# Binder recognition of a HIT domain-containing protein

The target is a HIT domain-containing protein from Actinomycetes.

Target sequence: MWTGDTGTPAGSAMILPRAHRTTVFDLTSREWISTKGLLRRMKDLIAADHAPQGWNVGWNVGPVGGQSVFHAHCHLVPRYAAEPLAGRGIRHWIKDPANRPAARTV

Starting minibinder sequence: SIKKKKKRLDRLSKKFWKKLKKSKNKNARALYREIAKKDPKVHNLVVPALEFFPGNSKDTEEIKELTAEIVAVLEADEDEDEDEDQ

Structure prediction before any mutation:
Amino acid sequence: MWTGDTGTPAGSAMILPRAHRTTVFDLTSREWISTKGLLRRMKDLIAADHAPQGWNVGWNVGPVGGQSVFHAHCHLVPRYAAEPLAGRGIRHWIKDPANRPAARTV
Amino acid sequence: SIKKKKKRLDRLSKKFWKKLKKSKNKNARALYREIAKKDPKVHNLVVPALEFFPGNSKDTEEIKELTAEIVAVLEADEDEDEDEDQ
């Protein structure tokens, strides 16, 4: 279920407001409620076509948070048991020792 | 202006859904049926990844190009219209 050079699991999708909102925190209540409904509907479509065993749902906010397109978008990412890192979520990379600040030199 | 770029997004979004509705690709028709048909006033747009539209038919390529154009319009609006805050 891994697709080519995209680096993402097959069947991934994004949900984004039609109006320009920079981050998830700028969504209106209607956009937020619509996001929940669309996540469920899209999850059902992806599941029927790809049969994933898990999911990640998330937003990147700001450049430090990994946002590269400055229009809010929710990632819907199917996950598969055969992945080498199956069972690892967003905190896996945050907790990587390489992400720790350098020791003081004083 | 912001109004002109928003109108272009609205036109692209309508063209996108119309193309999905009439697509020979079953995933595209399913997306229209489950999203746009059930909620014609949906405030959000769903952008499926490329593998959701498998194949290289003209119809599939047009859907992919419309998706890319929509994303490009959204990104460009930040650069051109940010002087509204000044």

All structures and outcomes described here are computed predictions that have not been verified by measurement.

## The paired strand and its flanking loops

In the first trial, the predicted outcome of the binder mutations N44→D/E51→I is a loss of target engagement. The strand residue N44 hydrogen-bonds to target S34, T35 and the E31 backbone, while the loop residue E51 bonds to the backbone of target G11. The variant cannot be placed reliably on the target, so its contacts are unknown. Either mutation could disrupt these polar interactions, and the starting design remains the running best.

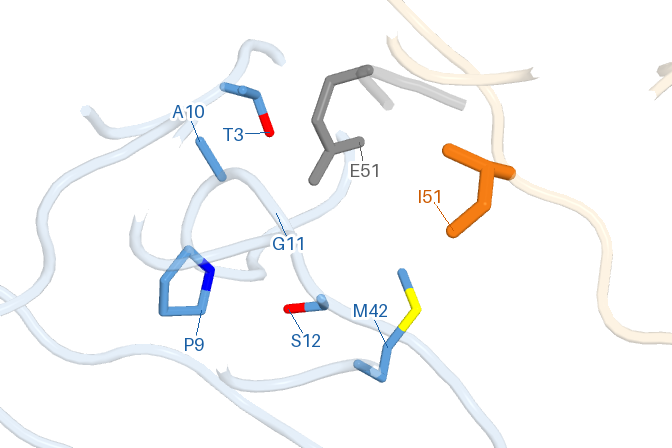
Binder E51→I, overlaid on the earlier design's pose near target A10, G11 and S12, with the old side chain gray, the new one orange and target residues blue. Each close-up shows one of several predicted models, with close polar atoms joined by dashes; a bond that most other predictions lack is treated as absent in the text.

Within the binder, the V42→G/L50→P change greatly increases predicted affinity. The backbone of V42 hydrogen-bonds to target R18, which G42 only grazes. L50 has no lasting contact, and P50 merely brushes target D5 and T6. Elsewhere, binder S13 loses its bond to R18, but binder E34 gains a salt bridge with target R41. The two loop mutations may act indirectly, letting helix 2 settle against the target. Both are carried forward.

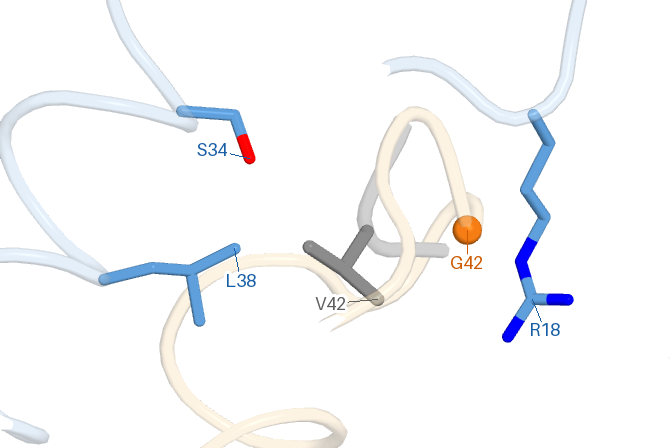
Binder V42→G, with target R18, S34 and L38.

Versus the running best, the L45→V/A49→L variant is probably the weaker binder. Both positions keep their backbone hydrogen bonds and packing, with target L16 and S12 respectively, and V45 also touches target R18. Binder P48, however, loses contact with target M42. A small shift at the end of the strand may be responsible, though neither mutation can be singled out.

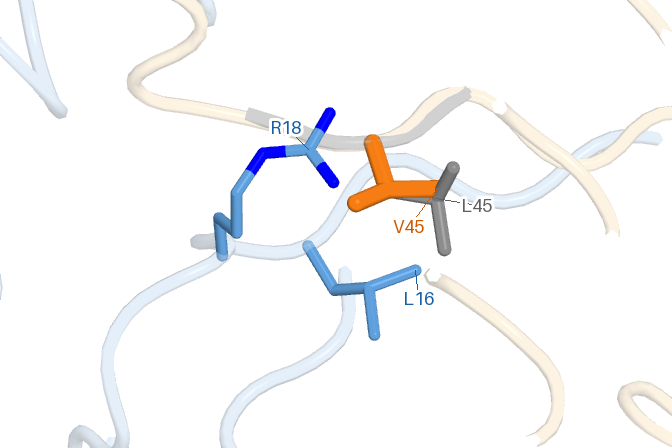
Binder L45→V beside target L16 and R18.

With V47→A installed, the design is expected to bind about equally well. Valine and alanine make the same backbone hydrogen bond with target M14, suggesting that the main chain does most of the work here. The running best keeps valine.

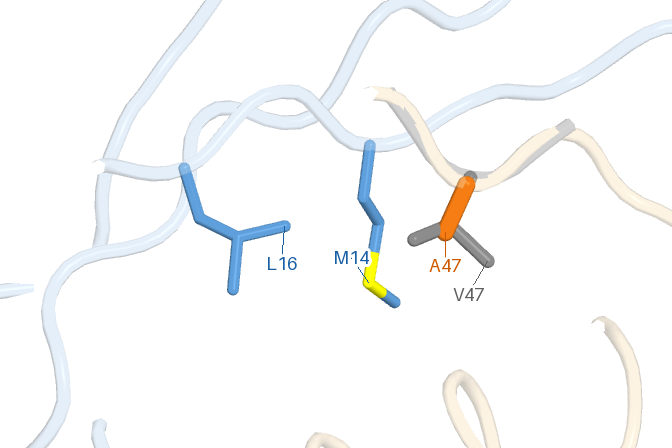
Binder V47→A beside target M14 and L16.

The modelled outcome of V47→Y is a large loss of target engagement. The backbone bond to target M14 persists, and tyrosine adds packing against target L16. An extra contact need not be favorable: the ring may be too bulky to sit comfortably beside the paired strands.

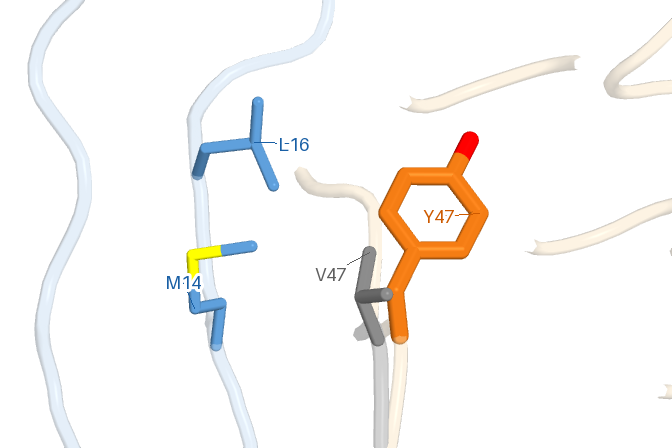
Binder V47→Y beside target M14 and L16.

## Helix 2, the strand and the following loop

In the binder's second helix, K38→A increases predicted affinity. Lysine lies against target R41, another positive side chain, whereas alanine fits against target G37 and L38, and binder K37 takes up contact with R41. A methyl group plausibly suits the shallow surface left by the target's glycine, and alanine also favors a helix. The mutation joins the running best.

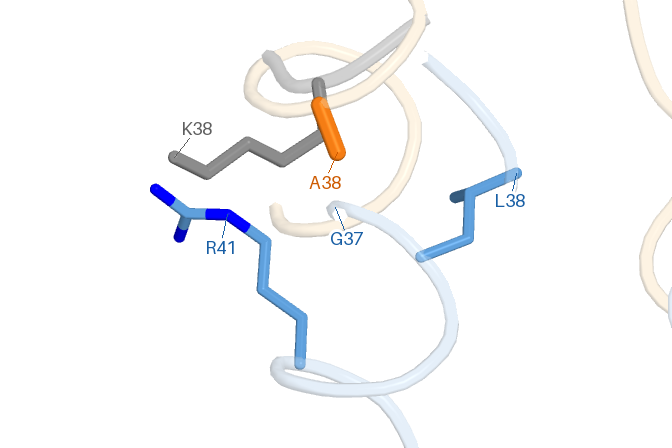
Binder K38→A, with target G37, L38 and R41.

Against this running best, the V47→M/E51→H variant is predicted to be the weaker binder. M47 preserves the backbone bond to target M14. Binder E51 touches target G4, A10, G11 and H50 and bonds to the backbones of D5 and G11, but histidine retains only the A10 contact and the G11 bond. Removing a negative charge near target D5 apparently fails to offset those losses, the longer side chain at binder position 47, or both.

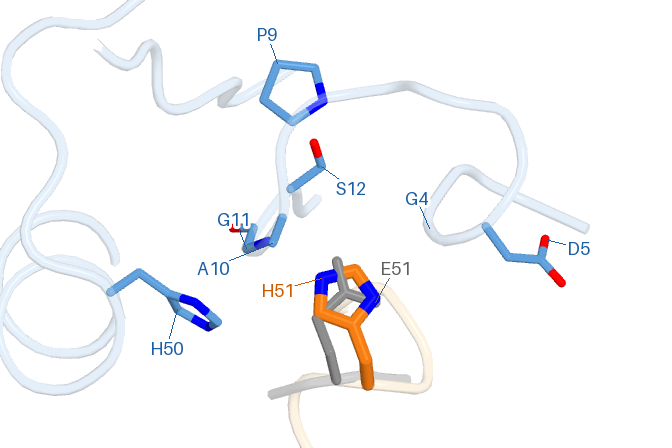
Binder E51→H among target G4, D5, A10, G11 and H50.

With V47→K installed, the design is expected to be an inferior binder. Lysine keeps the backbone bond to target M14 and adds packing on that residue, while binder L9 gains contact with target R18. These gains do not explain the decline, which may reflect the same intolerance of larger side chains seen with tyrosine.

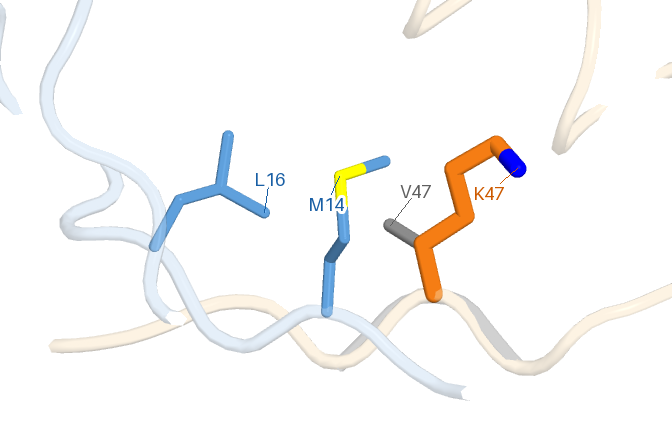
Binder V47→K beside target M14 and L16.

For A38→E/L45→Y, the computed outcome is essentially no change in target engagement. Glutamate keeps alanine's contacts with target G37 and L38 and adds a salt bridge to R41. Tyrosine keeps leucine's backbone bond and packing with target L16 and also reaches R18. Meanwhile, binder N44 loses its bond to target T35, and binder F52 parts from target I46. Gains and losses may cancel, and neither mutation is retained.

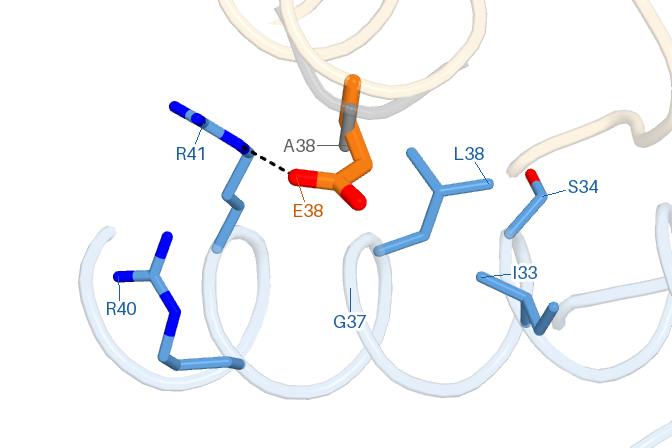
Binder A38→E, with target G37, L38, R41 and their neighbors.

## The surface around target L38 and M42

Within the binder's strand, V46→M decreases predicted affinity. Both side chains meet the hydrophobic patch formed by target I15, L38 and M42. Although binder L9 gains contacts, binder L31 separates from target M42, N44 loses its bond to target T35, and E51 no longer packs against target A10. Compact, strand-favoring valine seems to fit a space that methionine fills only by disturbing its surroundings.

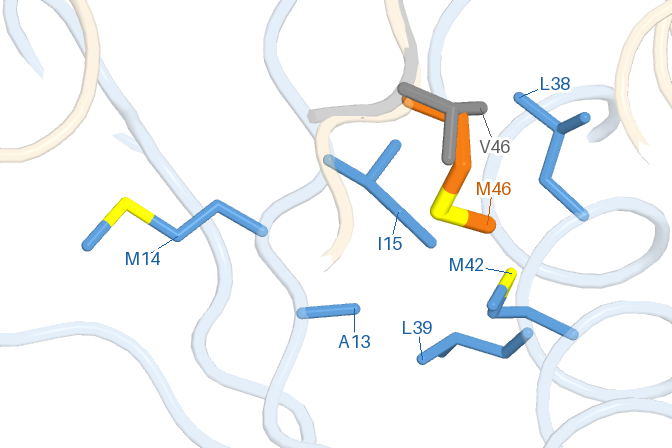
Binder V46→M among target I15, L38 and M42.

Compared with the running best, the A38→S variant is modelled as the weaker binder. Serine touches target R41 but gives up alanine's packing against target G37 and L38. Small size alone appears insufficient, perhaps because a hydroxyl suits this surface poorly or because serine supports a helix less well.

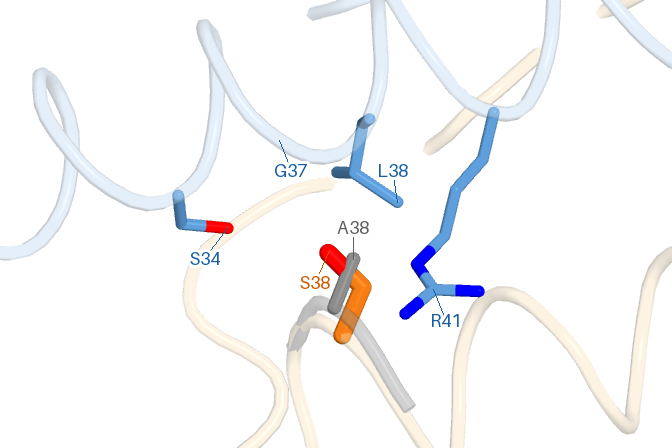
Binder A38→S, with target S34, G37, L38 and R41.

With I35→T in place, the design is expected to be a roughly equivalent binder. Threonine rests against target L38 just as isoleucine does, so a smaller branched side chain seems adequate. Elsewhere, binder L74 gains contact with target V69, and binder N44 loses contact with target I15. The running best keeps isoleucine.

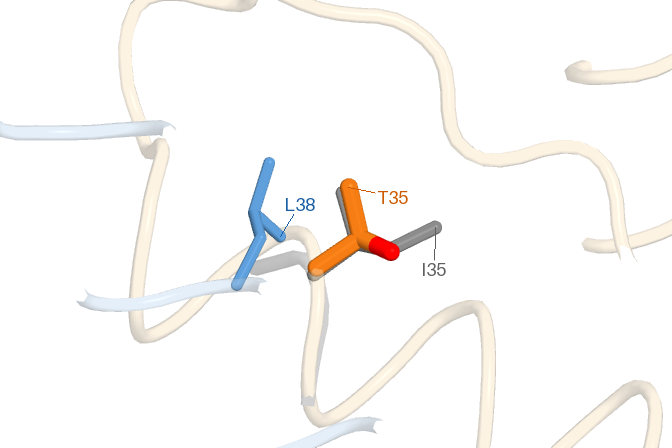
Binder I35→T beside target L38.

The predicted result of I2→F/V46→M is a loss of target engagement. Phenylalanine, like isoleucine, touches target H20, and M46 occupies the same patch as valine. Binder L31 again loses target M42, and binder F52 loses target I46. Since V46→M is unfavorable alone, it is the likelier cause, and I2→F does not rescue it.

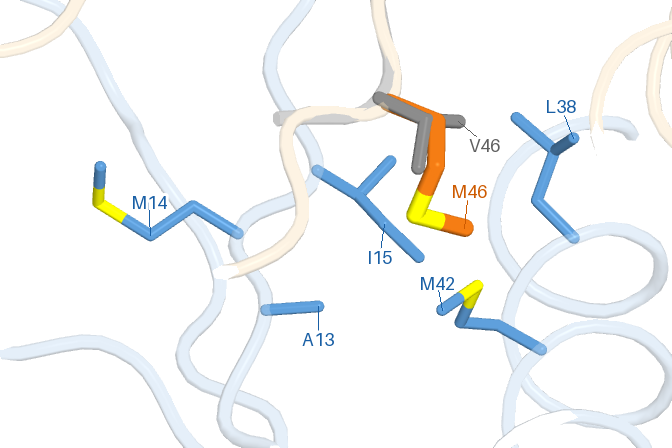
Binder V46→M, with target A13, M14, I15, L38 and M42.

## Around target R18, D49 and the paired strand

Within the binder, W17→L/G42→W increases computed affinity. Where glycine only skims target R18, W42 packs against it and makes a backbone hydrogen bond to it. Binder V47 gains packing on target M14, although I35 loses target L38 and N44 loses its bond to target S34. A broad aromatic ring is a plausible partner for arginine. Neither residue at binder position 17 makes a lasting target contact, but an effect on the binder's fold cannot be excluded. Both mutations are carried forward.

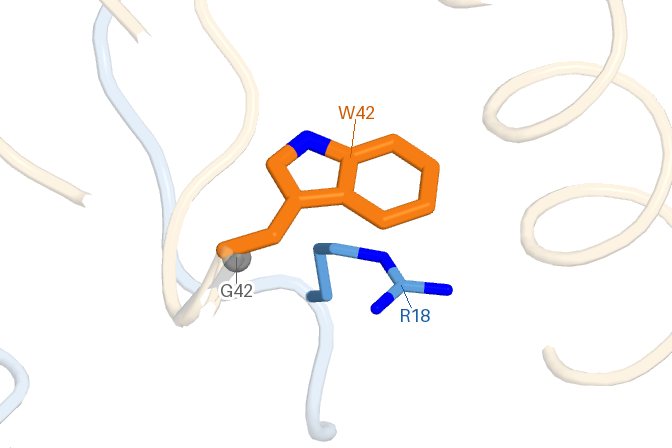
Binder G42→W beside target R18.

Versus the running best, the N27→E variant is predicted to bind more weakly. Asparagine hydrogen-bonds to target D49, whereas glutamate brings a negative charge close to that carboxylate. Exchanging a bond for repulsion is the likely cost. The effect may also spread, since binder W42 loses its hold on target R18.

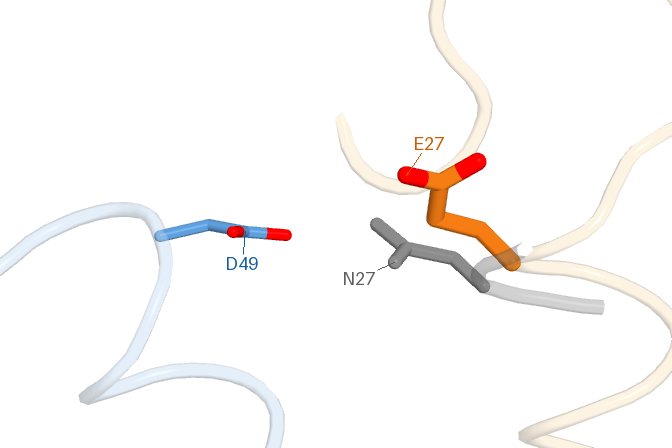
Binder N27→E beside target D49.

With L9→H/V47→W installed, the design is expected to be a far inferior binder. L9 only brushes target R18 and H71, while histidine packs against R18 and bonds to its backbone. W47 keeps the backbone bond to target M14 but shifts its packing to target L16, and binder W42 loses its contacts with R18. The resemblance to V47→Y points to the bulky ring, though competition between H9 and W42 may contribute.

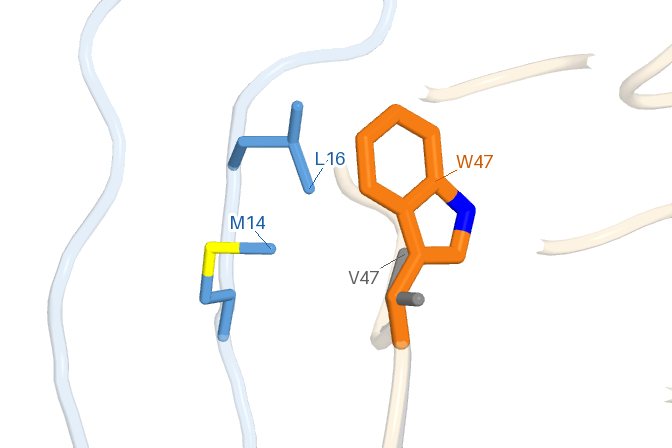
Binder V47→W beside target M14 and L16.

## The whole interface

The best design overall carries W17→L/K38→A/V42→W/L50→P relative to the start. It is predicted to bind far better than the starting design, and its interface is modelled with confidence.

Final sequence: SIKKKKKRLDRLSKKFLKKLKKSKNKNARALYREIAKADPKWHNLVVPAPEFFPGNSKDTEEIKELTAEIVAVLEADEDEDEDEDQ

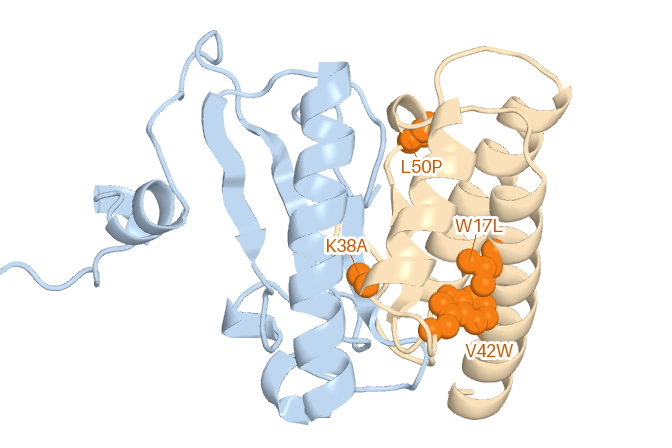
The final complex, with the target pale blue, the binder pale orange and the side chains that differ from the start shown as orange spheres.

The predictions favor a binder whose backbone pairs with the target's, joining binder H43, L45, V47 and A49 to target R18, L16, M14 and S12 respectively. Along this stretch, binder position 46 suits a compact hydrophobic residue, and position 47 suits valine or alanine. Binder N44 and E51 supply hydrogen bonds that appear worth keeping, although neither is mutated alone.

Against the target's helix, the favored arrangement places binder A38 on target G37 and L38, an acidic residue at binder position 34 opposite target R41, and a neutral hydrogen-bond donor at binder position 27 opposite target D49. The hydrophobic binder residues L31 and F52 cover target M42. In the binder's loops, W42 beside target R18 and proline at position 50 are favored, each as part of a paired change.

The predictions disfavor methionine at binder position 46, lysine or serine at 38, a negative charge at 27, and long side chains at 47, above all aromatic ones.